A tryptophan, set in a helix among other aromatic residues and several arginines, marks the site studied here on an ABM domain-containing protein from Gammaproteobacteria. The binder is a nanobody, numbered sequentially along its chain.

Target: MLRFLIMFMLSGMIIADDHKIPESFEDCEGRIANYYVAKLTPRGSLEGWYKATEMHREYYQSRGGKVNIYPSLQYRVDEENNTEDKIFRVSSLVVWDSQEAWNEFREFRNNRSEDEAKEDRKEYDAFVAMYDRHNEVTAQRRICLLN

Starting binder: QVQLQESGGGLVQAGGSLRLSCAASGNTFSLYTMGWYRQAPGKERELVASIRSDGKAYYADSVKGRFTISRDNAKNTVYLQMNSLKPEDTAVYYCAAEEGGFNPTPRLLASDVDYWGQGTQVTVSS

Predicted complex (target, then binder):
Amino acid sequence: MLRFLIMFMLSGMIIADDHKIPESFEDCEGRIANYYVAKLTPRGSLEGWYKATEMHREYYQSRGGKVNIYPSLQYRVDEENNTEDKIFRVSSLVVWDSQEAWNEFREFRNNRSEDEAKEDRKEYDAFVAMYDRHNEVTAQRRICLLN
Amino acid sequence: QVQLQESGGGLVQAGGSLRLSCAASGNTFSLYTMGWYRQAPGKERELVASIRSDGKAYYADSVKGRFTISRDNAKNTVYLQMNSLKPEDTAVYYCAAEEGGFNPTPRLLASDVDYWGQGTQVTVSS
């Protein structure tokens, strides 16, 4: 009986001490993300956009970034709850493991020499150009994941 | 370290114009996305305009058609030309910089900003 009461109280304490809604983004204790929603440009393609997301992920991860990118296709749902076949938008969610992971990558960038930064920038510019060719961002959000 | 210094603020009558400048120290200015934020008393800091290293710009809806952001990489300077000024444009204007690598868009998010200027006051009288 006492052992059950202790475990129940600990469960209640965990629930009562919830990992709560932050009052602002800066108080986010979970993972943070950048969310991009885009339409394809007139000359753009799904394949080119998807390649841009792969280049984007590789840019961060090859430099030790604790981040992943989740590309997705968005479909509209009609009033009868049917999913339309046409892709409405493309989107990517860039998820950093924590604010610390985010800040570690910023520190990495800030500690590069001028020559290293310019050389490294070529790879950055490559994935940005791929995105520009294939997509036009229509919405952008900063996200706190409430795990 | 990068230091940002704004200039060109002041008092102007509604309908008037001002040009803000922000000079950046260091040799990597050409790599940065630069922007202008503003903060009116009692309000949150908001993005006004930003410009990616290649010159592609973003504007807040409230300033589109009235404000123009530009950059001169040779002078390490970003500019904000503000035309048709309104009393609601009254704020402290802050220069901001991001050393690329997070946001592939020209929109400079506050949480991505690596360096802030000290701010310059713009006051638009009615």
């Amino acid at each position: 009986m006492l052992r059950f009461l202790i475990m129940f109280m600990l469960s209640g304490m965990i629930i009562a001490d919830d990992h709560k809604i932050p009052e602002s983004f800066e108080d986010c204790e979970g993972r943070i993300a950048n969310y991009y929603v885009a339409k394809l440009t007139p000359r753009g393609s799904l394949e080119g956009w998807y390649k841009a997301t792969e280049m984007h992920r590789e840019y961060y991860q090859s430099r030790g970034g604790k981040v992943n990118i989740y590309p997705s296709l968005q479909y509209r749902v009609d009033e009868e709850n049917n999913t339309e076949d046409k892709i409405f938008r493309v989107s990517s969610l860039v998820v950093w493991d924590s604010q610390e992971a985010w800040n570690e990558f910023r520190e990495f960038r800030n500690n590069r020499s001028e020559d290293e930064a310019k050389e490294d920038r070529k790879e950055y510019d490559a994935f940005v150009a791929m995105y520009d060719r294939h997509n036009e961002v229509t919405a952008q959000r900063r996200i706190c994941l409430l795990n | 370290q990068v230091q940002l210094q704004e200039s060109g603020g002041g008092l102007v009558q509604a309908g008037g114009s001002l040009r803000l400048s922000c000079a950046a120290s260091g040799n990597t200015f050409s790599l940065y996305t630069m922007g202008w934020y503003r903060q009116a008393p009692g309000k949150e800091r908001e993005l006004v305009a930003s410009i990616r290293s290649d010159g592609k710009a973003y504007y807040a809806d409230s300033v589109k058609g009235r404000f123009t952001i530009s950059r001169d990489n040779a002078k390490n300077t970003v500019y904000l030309q503000m035309n048709s000024l309104k009393p609601e444009d009254t704020a402290v204007y802050y220069c901001a910089a991001e050393e690329g690598g997070f946001n592939p868009t020209p929109r400079l998010l506050a949480s991505d900003v690596d360096y802030w200027g000290q701010g310059t006051q713009v006051t638009v009288s009615s």

All structures and binding effects are computed and would need confirming by experiment. Each round mutates the reference, the best binder so far, and the mutated residues' contact partners all belong to the target.

## Round 1: position 114

The first mutation is aspartate 114 to proline in CDR3, where the aspartate forms salt bridges with the target's Arg106 and Arg109. The prediction is a worse binder. No reliable pose emerges. Proline removes the charge and constrains the backbone, and either could be responsible.

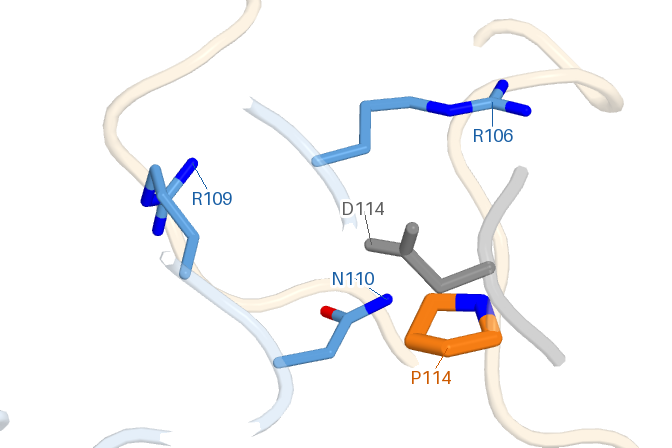
Aspartate 114 to proline near Arg106, Arg109 and Asn110, with the old side chain gray, the new one orange and target residues blue. The close-ups each come from a single predicted structure, whose polar contacts are dashed; the description keeps to bonds found in a majority of the models.

## Round 2: position 112

Aspartate 112 to tyrosine replaces a CDR3 residue that rests against the target's Trp102, hydrogen-bonds to Arg106 through the backbone and pairs with Arg142. Predicted binding goes down. The variant cannot be placed confidently, but a bulky, neutral ring plausibly suits these arginines less than a carboxylate does.

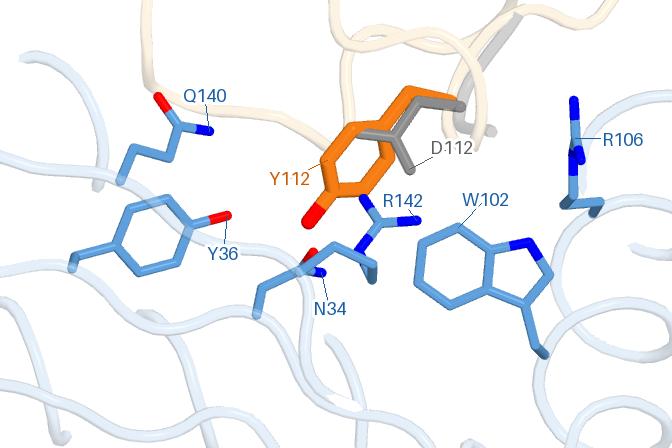
Aspartate 112 to tyrosine, overlaid on the earlier pose, near the target's Trp102, Arg106 and Arg142.

## Round 3: position 52

In CDR2, arginine 52 to lysine alters a side chain that lies against Val128 and forms a salt bridge with Asp132. The mutant is predicted to engage the target far less tightly than the reference does. Its pose is uncertain. Charge is conserved, so arginine's reach and flat guanidinium group probably matter.

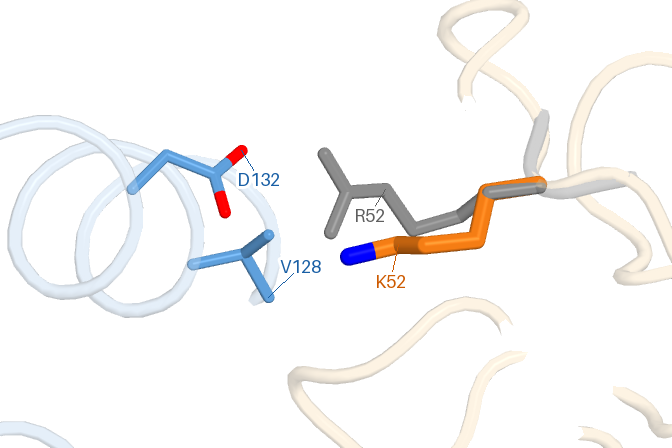
Arginine 52 to lysine, overlaid on the earlier pose, near Val128 and Asp132.

## Round 4: position 98

Glutamate 98 to aspartate shortens a CDR3 residue that only grazes the target's Arg109. In the model, this renders the binder much stickier, and the variant becomes the reference. Asp98 makes no persistent target contact. Elsewhere, binder Phe102 gains a backbone hydrogen bond to Tyr36, while binder Glu99 loses its salt bridge with Arg112. The benefit may be indirect, through the loop's shape.

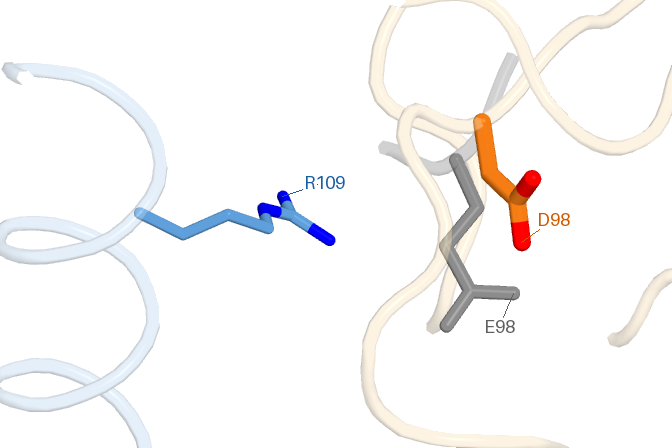
Glutamate 98 to aspartate near the target's Arg109.

## Round 5: position 31

Leucine 31 to arginine changes a CDR1 residue that now just brushes Arg121. The variant probably binds far worse, according to the prediction. Arg31 makes a backbone hydrogen bond to Arg121 and binder Asp112 gains a salt bridge with Arg106, but binder Phe102 loses its bond to Tyr36. These contacts do not account for so large a drop.

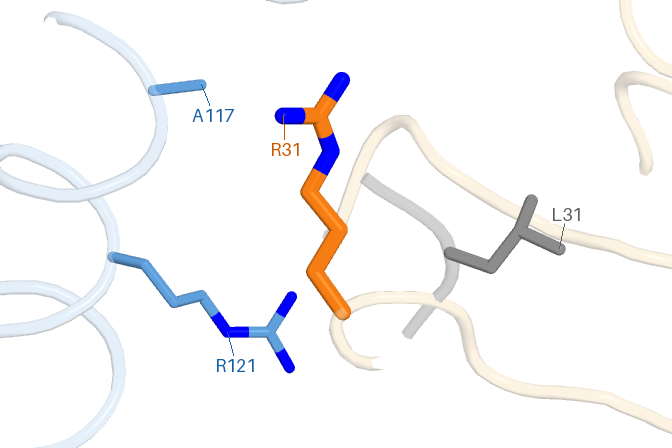
Leucine 31 to arginine near Ala117 and Arg121.

## Round 6: positions 99, 109 and 114

This round combines glutamate 99 to phenylalanine, leucine 109 to glutamine and aspartate 114 to asparagine, all in CDR3. In the reference, Glu99 pairs with the target's Arg109, Leu109 lies against Gln140, and Asp114 bridges Arg106 and Arg109. The computed result is a much worse binder. Phe99 contacts Asn110, Gln109 hydrogen-bonds to Arg142, and Asn114 only skims Arg106 and Asn110. Removing two acids beside arginines is a likely cost, though no mutation is isolated.

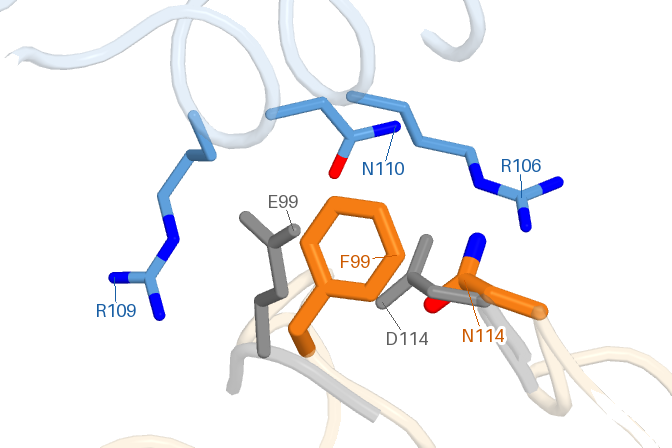
Glutamate 99 to phenylalanine and aspartate 114 to asparagine near the target's Arg106, Arg109 and Asn110.

## Round 7: positions 30, 102 and 112

The mutations are serine 30 to glycine, phenylalanine 102 to leucine and aspartate 112 to serine. Ser30 makes a backbone hydrogen bond to Arg121, and Asp112 pairs with Arg142. Phe102 nestles among the target's Trp96, Trp102, Phe105, Arg106 and Arg109, with backbone bonds to Tyr36 and Tyr60. Predicted binding falls steeply. No dependable pose results, and lost aromatic packing and lost charge may both contribute.

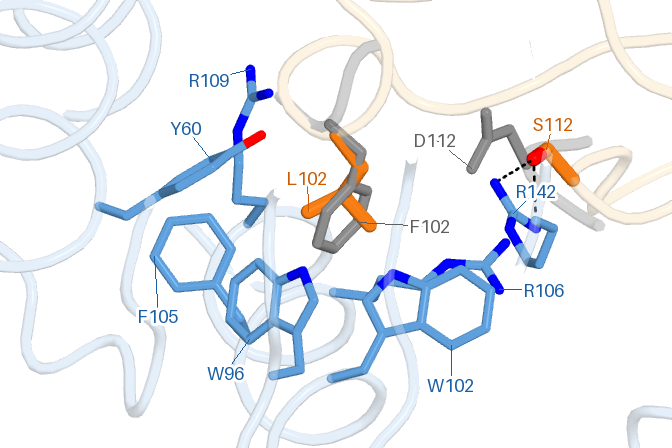
Phenylalanine 102 to leucine and aspartate 112 to serine near the target's Trp96, Trp102, Phe105 and Arg142.

## Round 8: positions 29, 32 and 109

Phenylalanine 29 to tyrosine and tyrosine 32 to proline, both in CDR1, accompany leucine 109 to valine. The original residues lie against the target's Glu114 and Ala117, Arg121 and Tyr124, and Gln140, respectively. This binder is expected to hold the target far less tightly than the reference does. Tyr29 shifts to Ala117 and Lys118, Pro32 keeps both partners, and Val109 grazes Arg142. Binder Glu99 regains Arg112, but binder Thr105 loses Tyr36 and Gln140, suggesting a poorer CDR3 fit.

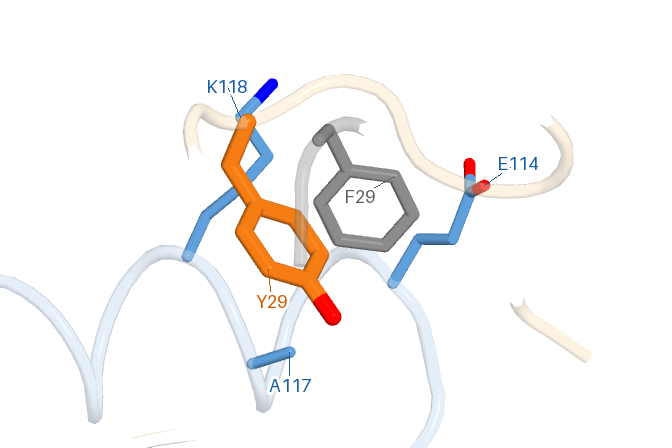
Phenylalanine 29 to tyrosine near the target's Glu114, Ala117 and Lys118.

## Round 9: position 31

Leucine 31 to phenylalanine enlarges the residue that lightly touches Arg121. The mutation renders the modelled binder far less sticky. Phe31 lies against Ala117, Lys118 and Arg121, with a backbone hydrogen bond to the last. As with arginine here, added contact does not help, and the cause is unclear.

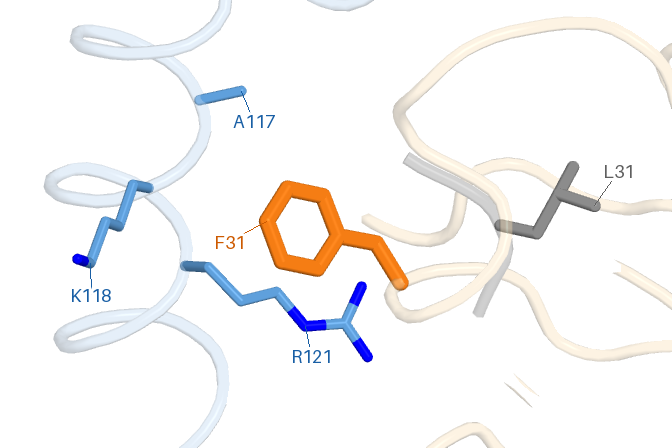
Leucine 31 to phenylalanine near Ala117, Lys118 and Arg121.

## Round 10: position 107

Arginine 107 to isoleucine affects a CDR3 residue in marginal contact with Gln140. The variant is predicted to bind far worse. Ile107 is equally peripheral, but binder Phe102 loses its backbone bond to Tyr36. An indirect effect on the loop is possible.

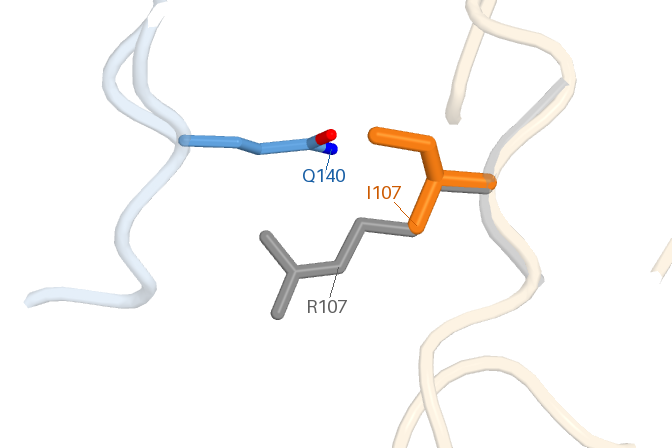
Arginine 107 to isoleucine near Gln140.

## Round 11: positions 32, 101 and 114

This round joins tyrosine 32 to arginine, glycine 101 to aspartate and aspartate 114 to glutamate. Tyr32 rests on Arg121 and Tyr124, Gly101 bonds to Tyr60 through the backbone, and Asp114 pairs with the target's Arg106 and Arg109. The prediction is a far weaker binder. Its placement is unreliable. A side chain at 101 could crowd the loop, but the effects cannot be separated.

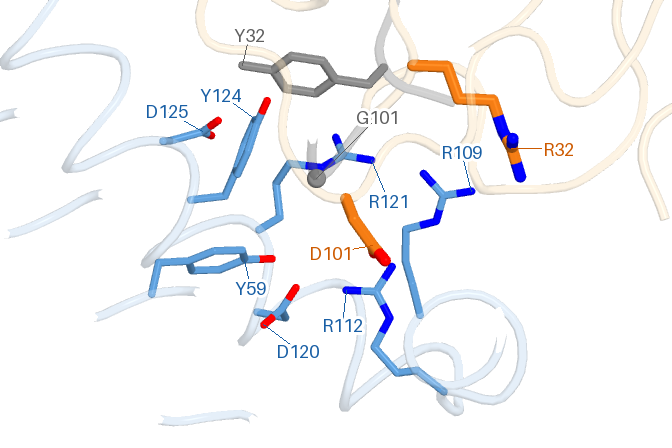
Glycine 101 to aspartate and tyrosine 32 to arginine, overlaid on the earlier pose, near the target's Tyr59, Arg109, Arg121 and Tyr124.

## Round 12: positions 31, 111 and 114

Leucine 31 to glutamine comes with serine 111 to threonine and aspartate 114 to glutamate. Leu31 brushes Arg121, Ser111 hydrogen-bonds to Arg142, and Asp114 bridges the target's Arg106 and Arg109. Computed binding drops sharply. No trustworthy pose appears. The two CDR3 mutations conserve chemistry, so size may matter there, although position 31 could explain the loss alone.

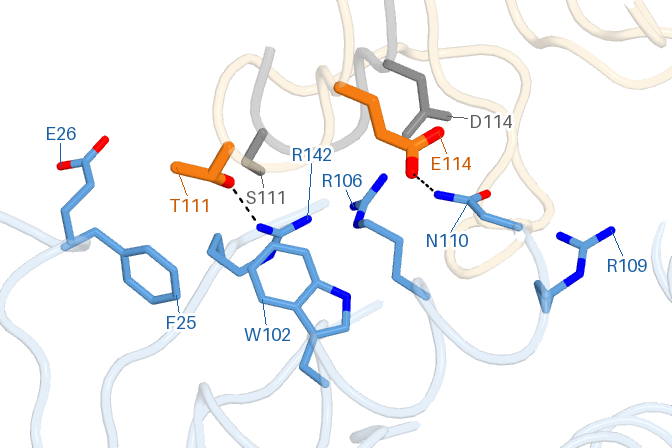
Serine 111 to threonine and aspartate 114 to glutamate near the target's Arg106, Arg109 and Arg142.

## Round 13: positions 99, 103 and 107

CDR3 receives glutamate 99 to arginine, asparagine 103 to proline and arginine 107 to proline. Glu99 pairs with the target's Arg109, Asn103 hydrogen-bonds to Gln140 and, through the backbone, to Tyr124, and Arg107 grazes Gln140. The mutant is predicted to engage far less tightly than the reference does. Its pose is unresolved. Arg99 may repel the target's arginines, and the prolines may distort the loop.

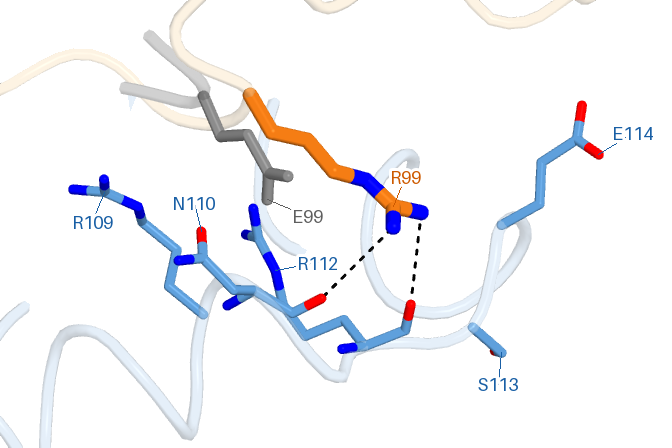
Glutamate 99 to arginine near the target's Arg109, Asn110 and Arg112.

## Round 14: position 32

Tyrosine 32 to arginine, now alone, removes the ring lying against Arg121 and Tyr124. This leaves the binder much less sticky in the model. Arg32 finds no lasting partner, and binder Asp114 loses its bridge to Arg109. Binder Thr28, Arg52 and Ser53 gain contacts with Ala117, Val128 and Arg121, respectively, which apparently cannot make up for the lost packing.

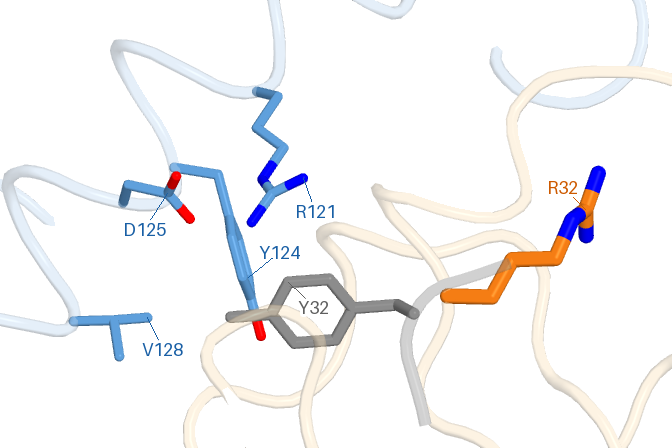
Tyrosine 32 to arginine near Arg121, Tyr124, Asp125 and Val128.

## Round 15: positions 32, 52 and 102

The mutations are tyrosine 32 to aspartate, arginine 52 to threonine and phenylalanine 102 to leucine. Tyr32 contacts Arg121 and Tyr124, Arg52 pairs with Asp132, and Phe102 occupies the aromatic pocket around the target's Trp102. The variant probably binds worse, by the prediction. It docks differently, with Asp32 lacking a steady partner, Thr52 skimming Arg106, and Leu102 against Tyr59, Tyr60, Arg109 and Tyr124. Losing several anchors together may explain the shift.

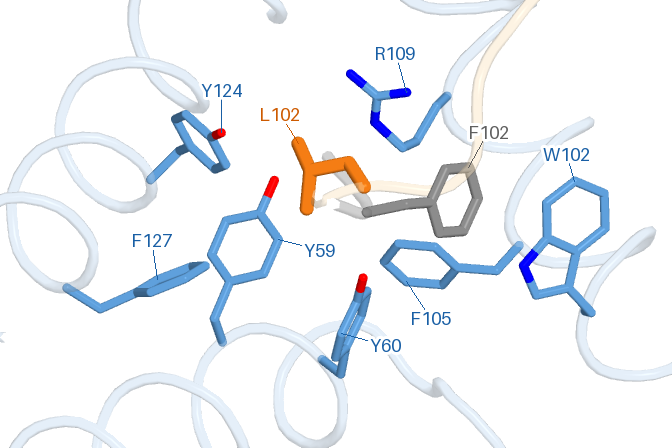
Phenylalanine 102 to leucine near the target's Tyr59, Tyr60, Arg109 and Tyr124.

## Round 16: positions 32, 99 and 103

Tyrosine 32 to isoleucine joins glutamate 99 to phenylalanine and asparagine 103 to alanine. The original residues contact the target's Arg121 and Tyr124, Arg109, and Tyr124 and Gln140, respectively. The modelled result is a worse binder. Ile32 keeps both partners, Phe99 touches Asn110 and makes a backbone bond to Arg109, and Ala103 retains only the backbone bond to Tyr124. Binder Thr105 loses Tyr36 and binder Asp114 loses Arg109, so small losses may be accumulating.

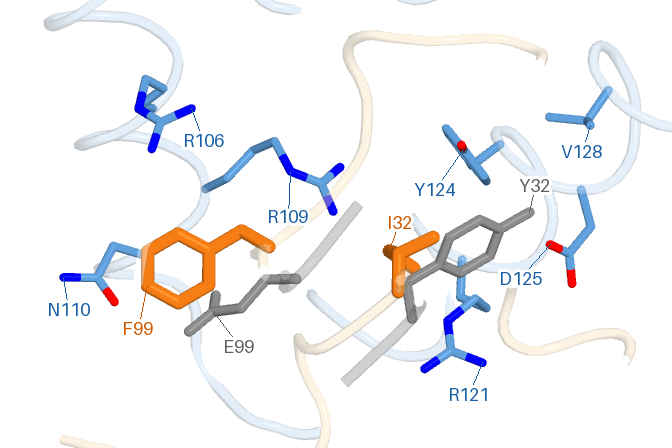
Glutamate 99 to phenylalanine and tyrosine 32 to isoleucine near the target's Arg109, Asn110, Arg121 and Tyr124.

## Round 17: positions 32, 109 and 111

This round combines tyrosine 32 to alanine, leucine 109 to glutamate and serine 111 to arginine. Tyr32 lies on Arg121 and Tyr124, Leu109 lies on Gln140, and Ser111 hydrogen-bonds to Arg142. Predicted binding goes down substantially. Ala32 keeps only Tyr124. Glu109 pairs with Arg142 and Arg111 with Glu26, while binder Arg52 and Glu99 regain Val128 and Arg112. However, Arg111 also presses against the like-charged Arg142, and this repulsion, with the lost ring, may outweigh the gains.

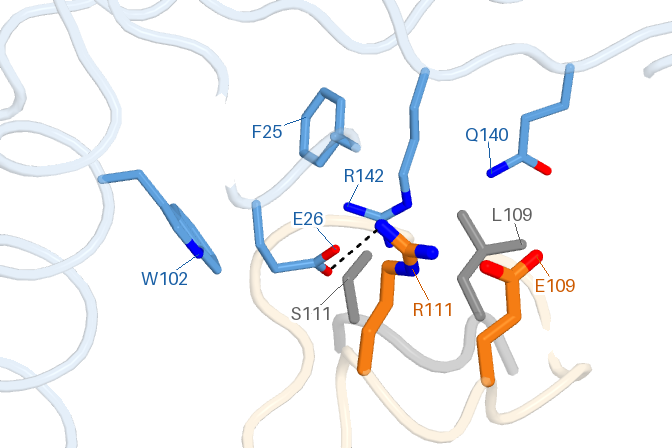
Serine 111 to arginine and leucine 109 to glutamate near Glu26, Gln140 and Arg142.

## Round 18: positions 99, 103 and 107

CDR3 takes glutamate 99 to leucine, asparagine 103 to leucine and arginine 107 to isoleucine. Glu99 pairs with the target's Arg109, Asn103 bonds to Tyr124 and Gln140, and Arg107 grazes Gln140. This binder is predicted to engage more tightly than the reference does, and all three mutations are kept.

Leu103 settles against the target's Trp102 and retains the backbone bond to Tyr124. Leu99 only brushes Asn110 and Arg112, and Ile107 still skims Gln140. Binder Arg52 gains Tyr124 and Val128, and binder Ser53 gains Arg121. Lost are the bonds from binder Gly101 to Tyr60, Phe102 to Tyr36 and Asp114 to Arg109. Nonpolar packing at 103 is a plausible source of the gain, but it is not isolated. Ile107, unfavorable alone, evidently depends on context.

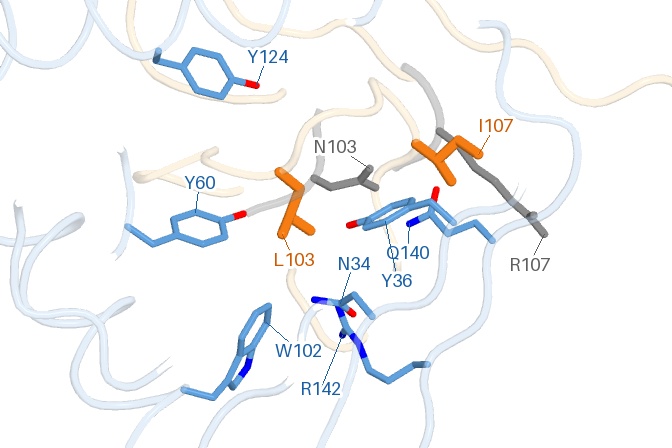
Asparagine 103 to leucine and arginine 107 to isoleucine near the target's Trp102, Tyr124 and Gln140.

## What the predictions favor

The best design carries Asp98, Leu99, Leu103 and Ile107. It has a confidently modelled interface and is predicted to bind far better than the starting nanobody.

Final binder: QVQLQESGGGLVQAGGSLRLSCAASGNTFSLYTMGWYRQAPGKERELVASIRSDGKAYYADSVKGRFTISRDNAKNTVYLQMNSLKPEDTAVYYCAADLGGFLPTPILLASDVDYWGQGTQVTVSS

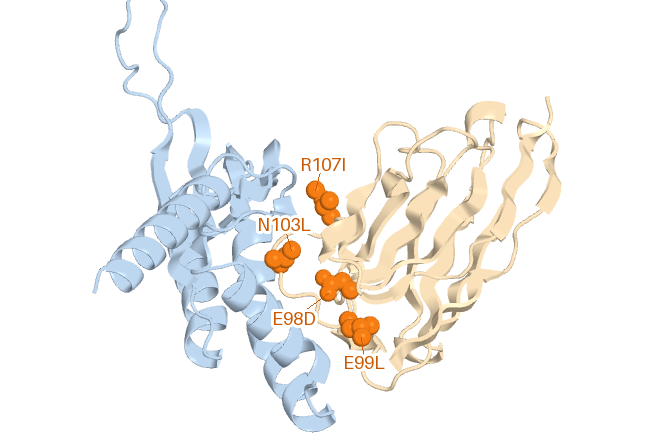
The final complex, with the target pale blue, the binder pale orange and side chains that differ from the start as orange spheres.

The predictions favor a CDR3 with a nonpolar tip and a short, acidic base. Binder Phe102 fills the pocket lined by the target's Tyr60, Trp96, Trp102 and Phe105. Beside it, binder Leu103 meets Trp102, while Pro104 and Thr105 cover Tyr36. Binder Asp98, Asp112 and Asp114 all pair with the target's Arg106 in the final model, and Asp112 and Ser111 hold Arg142.

Outside CDR3, the models prefer binder Leu31 and Tyr32 beside the helix bearing Arg121, and binder Arg52 against Val128 and Asp132. They disfavor larger residues at 31, lysine at 52, tyrosine at 112 and proline at 114. Combinations that add prolines or place positive charge beside the target's arginines also fare poorly, and extra contacts alone are no guide to better predicted binding.